User: The target is diphthamide biosynthesis protein 3: MGLSYYDEIELEDMEFDEAKQVFHYPCPCGDRFEITPAQLRDEEDIARCPSCTLIIRIIYDPLDLE

The starting antibody Fv is: VH: QVQLVQSGAEVKKPGASVKVSCKAFGYTFTRYAIHWVRQAPGQGLEWVGWILPGYDMTRYAQKFQGRVTMTRDTSISTAYMELSRLRSDDTAVYYCARQLGPTATGFASWGQGTMVTVSS VL: DIQMTQSPSSVSASVGDRVTIACQASQYVSFFLNWYQQRPGKAPQLLIYKASNLHSGVPSRFSGSGSGTDFTLTINSLQPEDFATYYCQQTYNLPYTFGGGTKLEIK

Structure prediction before any mutation:
């Protein structure tokens, strides 16, 4: 996708919330970017902040999702 | 090559306002947040807030809510911090800083600091 | 707010010594922890970001370790130019908070 993302980060830099099954990464706005393993398995690589319009691209190896 | 150049020292009376500028060089100004950090004489570092110039987005530490305003002029790659209703405990060096990357990383570039003295 | 507690508040050491400085967060911060050096009258300078990554141009005698709430800055083979105040900073939650500082004196 030709999206203008704010940053690119490695999946291993994200915090995983096992109970909610979501990866988090700090957003400058004070909330967190979110992406799920299901989204990553579905080849979505954009994490979005629920509180602002910033987005980041996630760099990951699909094999790490197994 | 990233450089942040701040405006000169200010002496103010209690109740006044001060506006400090931070001109950015050597990078795409709209892509990176500018953070403001202050340091009272002999004290540690205190985060005041930030502005993300490309999105006109700001966040302030709760301590400064209602007294601080951060703005920018993208045409001259300059960020501003205005602090109002000054009191003597606002006396500090005020720094602007940029993160190493666009997201939550260390502050790799710092301005030289602007001394703001509040005295009667 | 996440409070950052540094220890010791000051330390004296000789050239060539190994010094460690501790930083503890009041809440979990993952690896979003940075270290700065500040010489008198100067702006802080970034040493370590994301707990263990050495910033470009910083001598390899500096290293960082830890995650979660407990972090350490280590300076191997102290040099005379290393006397300064060192600050940790978390960048996990706003407001980004700094430790109280550790003043390192060289003898």
């Amino acid at each position: 996708m030709g999206l203008s993302y704010y940053d690119e980060i490695e999946l291993e830099d994200m915090e995983f919330d096992e109970a909610k099954q979501v990866f988090h990464y700090p957003c400058p706005c004070g909330d967190r970017f979110e992406i799920t393993p299901a989204q990553l398995r579905d080849e979505e690589d954009i994490a979005r902040c629920p509180s602002c319009t910033l987005i980041i691209r996630i760099i990951y190896d699909p094999l790490d999702l197994e | 090559q990233v450089q942040l150049v701040q405006s000169g020292a200010e002496v103010k009376k209690p109740g006044a306002s001060v506006k400090v500028s931070c001109k950015a060089f050597g990078y795409t100004f709209t892509r990176y947040a500018i953070h403001w950090v202050r340091q009272a004489p002999g004290q540690g570092l205190e985060w005041v807030g930030w502005i993300l110039p490309g999105y006109d987005m700001t966040r302030y530490a709760q301590k400064f809510q209602g007294r601080v305003t951060m703005t920018r002029d993208t045409s001259i790659s300059t960020a501003y911090m205005e602090l109002s209703r000054l009191r003597s405990d606002d006396t500090a060096v005020y720094y602007c800083a940029r993160q190493l990357g666009p997201t939550a990383t260390g502050f790799a570039s710092w301005g030289q600091g602007t001394m703001v003295t509040v005295s009667s | 707010d996440i409070q950052m507690t540094q220890s010791p508040s000051s330390v004296s050491a000789s050239v060539g010594d190994r010094v460690t400085i501790a930083c503890q967060a009041s809440q979990y911060v993952s690896f979003f922890l940075n270290w700065y050096q500040q010489r008198p009258g100067k702006a802080p300078q970034l040493l370590i970001y994301k707990a263990s990554n050495l910033h470009s141009g910083v001598p390899s005698r500096f290293s960082g370790s830890g995650s979660g709430t407990d972090f350490t800055l280590t300076i191997n083979s102290l040099q005379p130019e290393d006397f300064a105040t060192y600050y940790c900073q978390q960048t996990y939650n706003l407001p980004y908070t700094f430790g109280g500082g550790t003043k390192l004196e060289i003898k």

Where do they meet?

Expert: Every structure and outcome here comes from computation, not from an assay. Numbering is sequential along each chain. The heavy chain (HC) covers target Tyr6, Asp7, Pro28, Cys29 and Leu54. The light chain (LC) faces the target's acidic Asp13 and Glu15, along with Tyr25, Pro26 and Arg32.

User: What happens to binding with arginine in place of LC Ser30 and aspartate in place of LC Thr91?

Expert: It is predicted to improve, making this mutant the reference. Serine has no stable contact, whereas the long, positive arginine hydrogen-bonds to the backbone of target Glu12, Asp13 and Met14 and lies against Glu15. Either residue at LC 91 only grazes target Pro26.

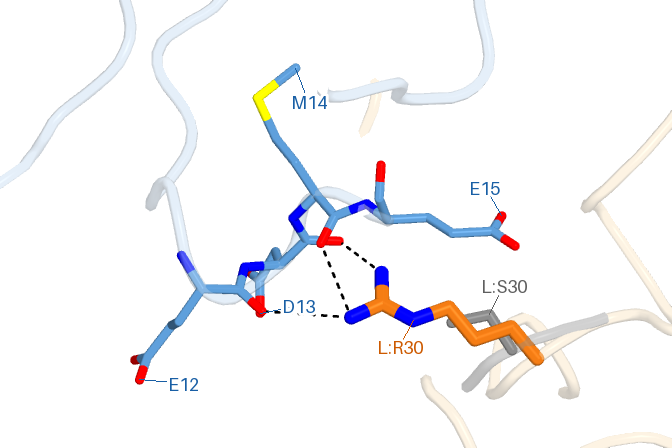
Arginine (new, orange) in place of LC Ser30 (old, gray), with target Glu12 to Glu15 (blue). Dashes in these pictures mark polar contacts in a single prediction; the discussion ignores those that don't recur across predictions.

User: Is binding preserved with glycine in place of HC Ala104, aspartate in place of HC Thr105 and arginine in place of LC Asn53?

Expert: Preserved and improved, by prediction, so this becomes the reference. Arginine forms a salt bridge with target Asp13 where asparagine has no lasting contact. Both HC positions hardly meet the target, before or after. The bridge plausibly helps, but no change is isolated.

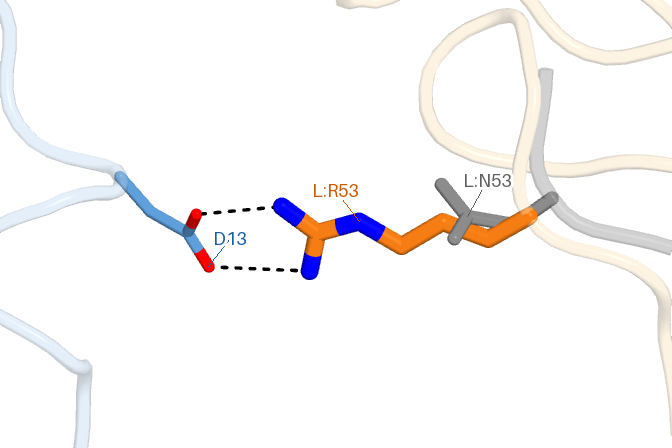
Arginine in place of LC Asn53, with target Asp13.

User: Your verdict on glutamine in place of LC Phe32 and glutamate in place of LC Tyr92: help, hindrance or neither?

Expert: A large predicted hindrance. Glutamine gives up the ring's packing on target Tyr25 and Pro26. Glutamate gains a salt bridge to target Arg32, but puts negative charge beside Glu15, the tyrosine's hydrogen-bond partner.

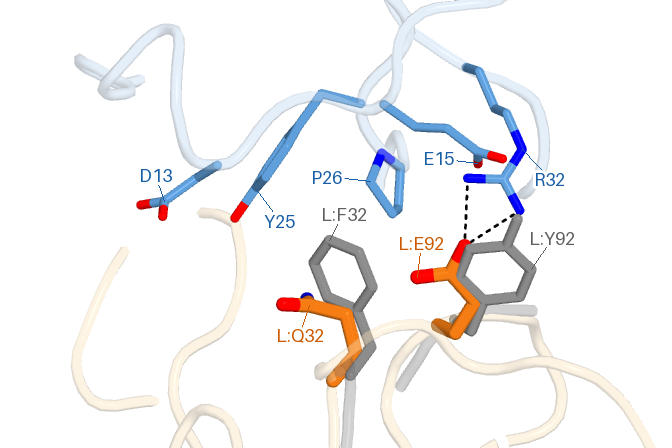
Glutamine in place of LC Phe32 and glutamate in place of LC Tyr92, with target Glu15, Tyr25, Pro26 and Arg32.

User: Do threonine in place of HC Asp105, serine in place of LC Arg30 and asparagine in place of LC Arg53 strengthen or weaken the complex?

Expert: They greatly weaken the modelled complex. The arginines' backbone hydrogen bonds and salt bridge around target Asp13 disappear, while HC 105 still just brushes target Tyr25. This suggests the acidic stretch favors long, positive partners.

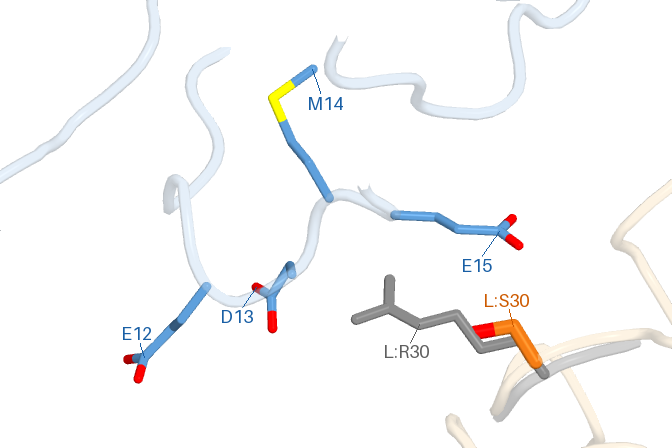
Serine in place of LC Arg30, with target Glu12 to Glu15.

User: Judge threonine in place of LC Asp91: does binding drop?

Expert: Yes, predicted binding drops, so aspartate stays. Both residues scarcely reach target Pro26, so their own contacts don't explain it. LC Lys50 stops packing against target Tyr25, perhaps an indirect effect.

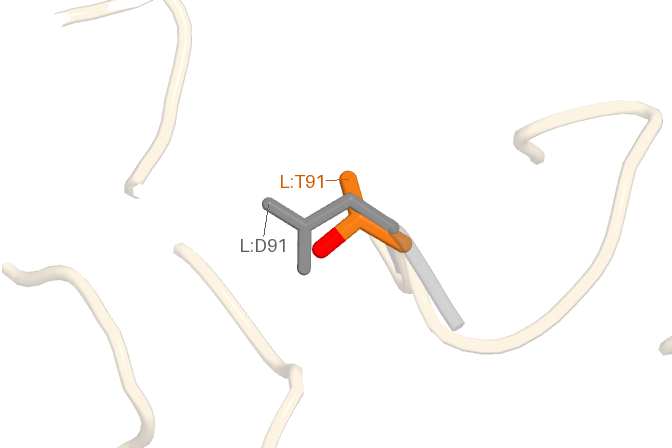
Threonine in place of LC Asp91, with no target residue close enough to draw.

User: Rate isoleucine in place of HC Thr103 with serine in place of LC Arg30: positive, negative or null for affinity?

Expert: Strongly negative, as computed. Isoleucine retains threonine's packing but loses its hydrogen bonds to target Asp7. Serine gives up arginine's bonds to the target backbone, and LC Lys50 loses its salt bridge to target Asp13. Either change could be responsible.

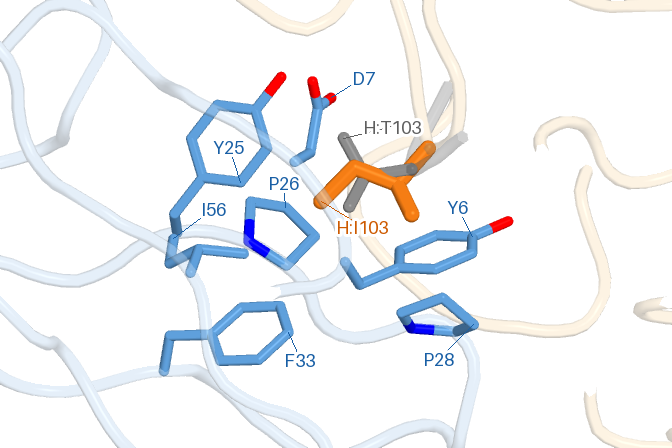
Isoleucine in place of HC Thr103, with target Tyr6, Asp7, Tyr25, Pro28 and Phe33.

User: What happens with aspartate in place of HC Tyr55 and serine in place of HC Thr103?

Expert: Predicted binding gets much weaker. Aspartate trades packing on target Tyr6 and Leu54 for a hydrogen bond to Thr53. Serine keeps a hydroxyl, yet leaves target Tyr6, Asp7, Pro28 and Phe33 for Tyr25 and Pro26. Threonine's methyl may help seat the loop.

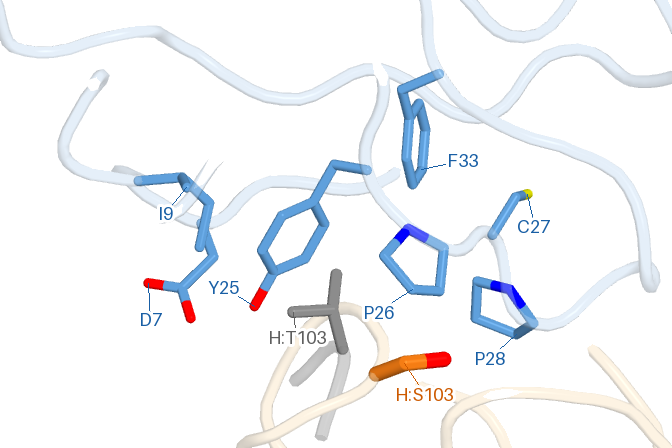
Serine in place of HC Thr103, with target Asp7, Tyr25 and Pro26.

User: Is binding preserved with lysine in place of LC Tyr28, serine in place of LC Arg30 and glutamate in place of LC Tyr92?

Expert: No, it is predicted to fall. Lysine turns a marginal contact with target Glu15 into a salt bridge, serine hydrogen-bonds to Glu15, and glutamate pairs with target Arg32. These apparently cannot replace the arginine's backbone bonds and LC Tyr92's packing and hydrogen bonds.

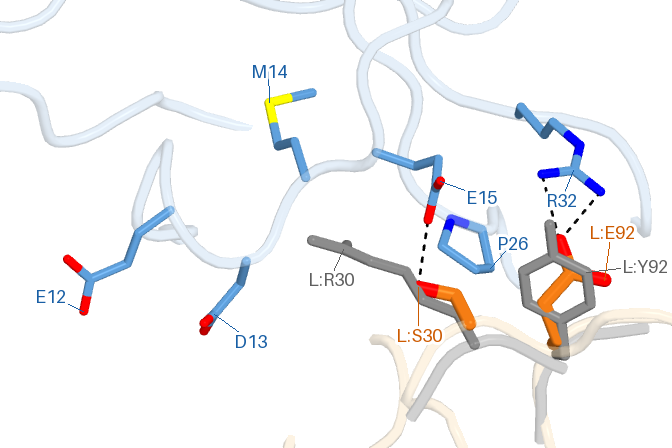
Serine in place of LC Arg30 and glutamate in place of LC Tyr92, with target Glu12 to Glu15 and Arg32.

User: Is tyrosine in place of LC Phe32 a help, a hindrance or neither?

Expert: A hindrance, by prediction. The ring still rests on target Tyr25 and Pro26, and tyrosine adds a hydrogen bond to the Asp13 backbone. LC Arg30 loses its own bond there, so the two may compete.

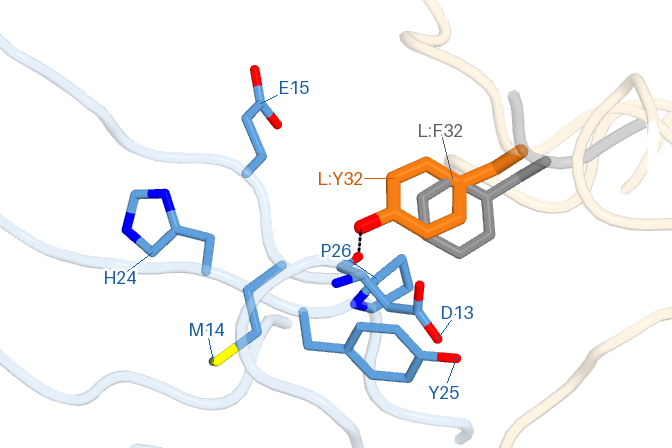
Tyrosine in place of LC Phe32, with target Asp13, Tyr25 and Pro26.

User: Do tryptophan in place of HC Thr103 and glutamine in place of LC Leu94 strengthen or weaken the complex?

Expert: They are predicted to weaken it greatly. In the reference, threonine fits among target Tyr6, Asp7, Pro28 and Phe33, and leucine covers target Gly30. The mutant cannot be placed reliably, so its contacts are unknown; tryptophan may be too bulky.

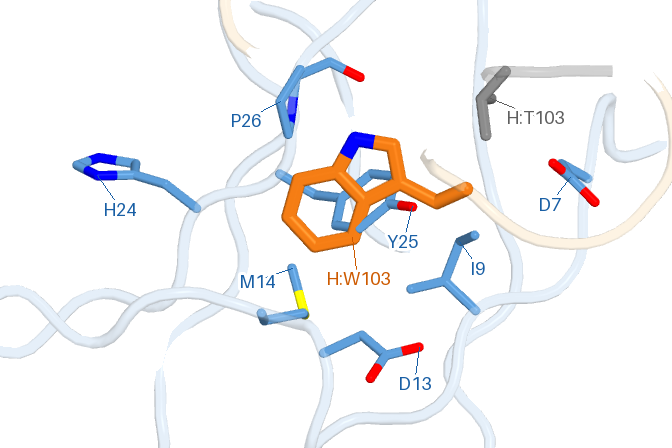
Tryptophan in place of HC Thr103, laid onto the reference pose, with target Asp7, Ile9 and Tyr25.

User: Judge asparagine in place of HC Tyr55: does binding drop?

Expert: No, predicted binding holds about steady, and the reference keeps tyrosine. The ring lies against target Tyr6 and Leu54, while asparagine only skims Thr53 and Leu54, so that packing seems dispensable.

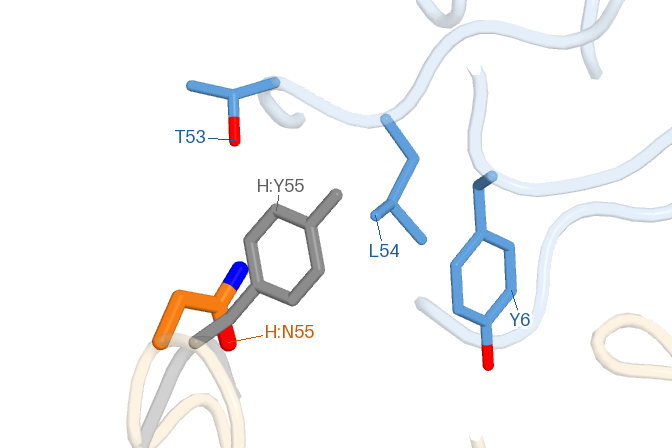
Asparagine in place of HC Tyr55, with target Tyr6, Thr53 and Leu54.

User: Rate leucine in place of HC Trp50: positive, negative or null?

Expert: Positive for predicted affinity, and this mutant becomes the reference. Tryptophan presses on target Pro28 and hydrogen-bonds to its backbone, whereas leucine hardly reaches it. However, HC Met57 now settles against target Pro28 and Cys29, so the smaller side chain may make room for its neighbor.

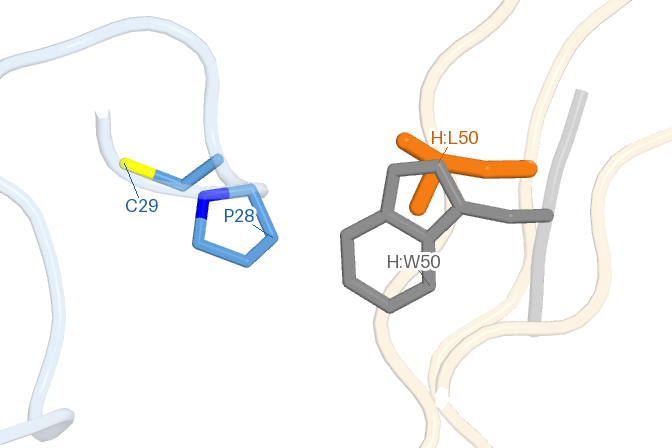
Leucine in place of HC Trp50, with target Pro28 and Cys29.

User: What happens if we go with leucine in place of LC Phe32?

Expert: Modelled binding gets weaker. Leucine keeps the contact with target Pro26 but not Tyr25, which also loses its hydrogen bond from LC Lys50. A flat aromatic ring probably suits this surface better than a branched chain.

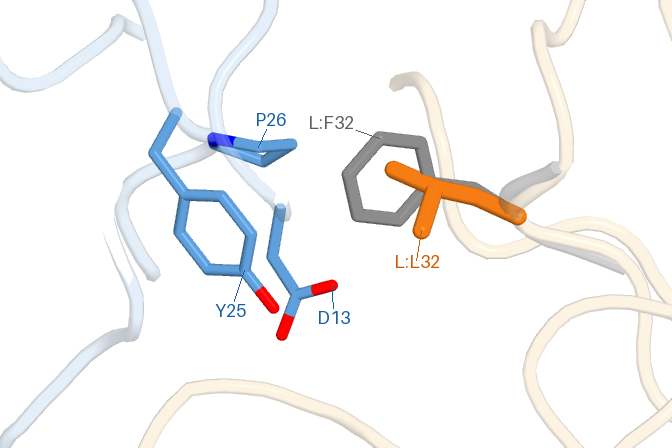
Leucine in place of LC Phe32, with target Asp13, Tyr25 and Pro26.

User: Is binding preserved with leucine in place of HC Tyr32, glutamine in place of LC Arg53 and phenylalanine in place of LC Tyr92?

Expert: No, computed binding is reduced. Neutral glutamine loses the salt bridge to target Asp13. Phenylalanine still holds target Arg32 but lacks the hydroxyl for Glu15. Leucine loses only a faint contact with target Tyr6. Their separate costs are unknown.

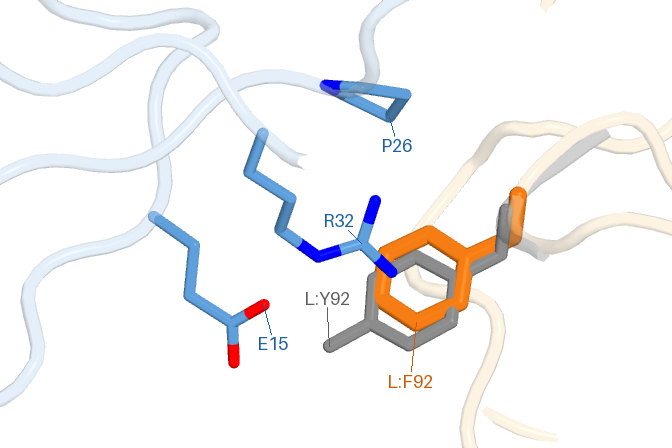
Phenylalanine in place of LC Tyr92, with target Glu15, Pro26 and Arg32.

User: Your verdict on leucine in place of HC Pro102, asparagine in place of LC Tyr28 and histidine in place of LC Phe32?

Expert: A large predicted hindrance. Histidine leaves target Tyr25 and Pro26 to hydrogen-bond with Glu15, while asparagine loses a glancing Glu15 contact. Leucine keeps proline's contacts with target Tyr6 and Asp7, but the pose shifts and HC Thr103 loses its backbone bond to Asp7.

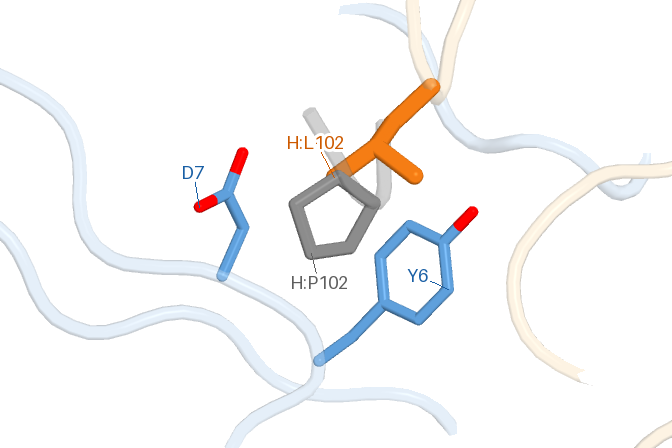
Leucine in place of HC Pro102, with target Tyr6 and Asp7.

User: Do phenylalanine in place of HC Tyr55, leucine in place of HC Pro102 and methionine in place of HC Phe107 strengthen or weaken the complex?

Expert: They weaken it, by prediction. HC 55 keeps target Leu54 but loses Tyr6, and the backbone hydrogen bond from HC 102 moves from target Tyr6 to Asp7. HC 107 has no stable target contact either way. Proline's rigidity may matter, though it is not isolated.

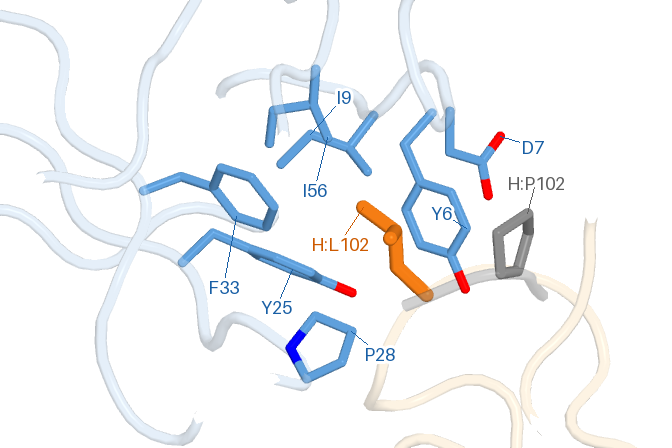
Leucine in place of HC Pro102, with target Tyr6, Asp7, Tyr25 and Phe33.

User: Which design is best overall, and what does this target want?

Expert: The best carries HC Leu50, Gly104 and Asp105 with LC Arg30, Arg53 and Asp91, and is predicted to bind far better than the start: VH: QVQLVQSGAEVKKPGASVKVSCKAFGYTFTRYAIHWVRQAPGQGLEWVGLILPGYDMTRYAQKFQGRVTMTRDTSISTAYMELSRLRSDDTAVYYCARQLGPTGDGFASWGQGTMVTVSS VL: DIQMTQSPSSVSASVGDRVTIACQASQYVRFFLNWYQQRPGKAPQLLIYKASRLHSGVPSRFSGSGSGTDFTLTINSLQPEDFATYYCQQDYNLPYTFGGGTKLEIK

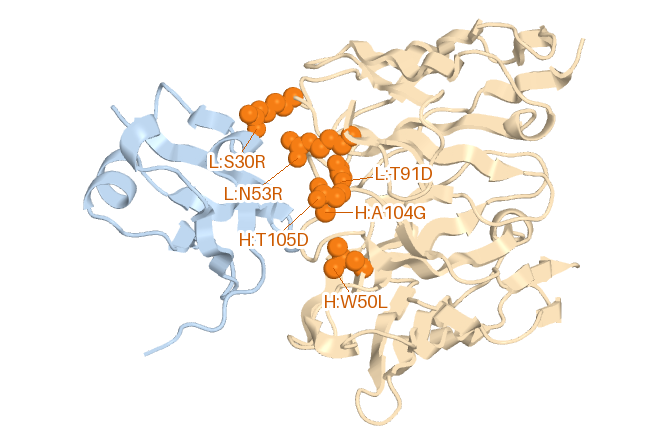
The whole final complex, target pale blue and binder pale orange, with side chains that differ from the start as orange spheres.

The predictions favor long, positive side chains along target Glu12 to Glu15, supplied by LC Arg30, Lys50 and Arg53. They favor phenylalanine at LC 32 against target Tyr25 and Pro26, and aspartate at LC 91 despite its minimal contact. Judging from combined changes, they also favor tyrosine at LC 92, spanning target Glu15 and Arg32, and HC Pro102 and Thr103 against target Tyr6 and Asp7. Leucine suits HC 50 better than tryptophan, while HC 55 can do without a ring.

They argue against glutamate at LC 92 beside target Glu15, resizing HC Thr103, and adding a hydrogen bond or salt bridge at the expense of established contacts.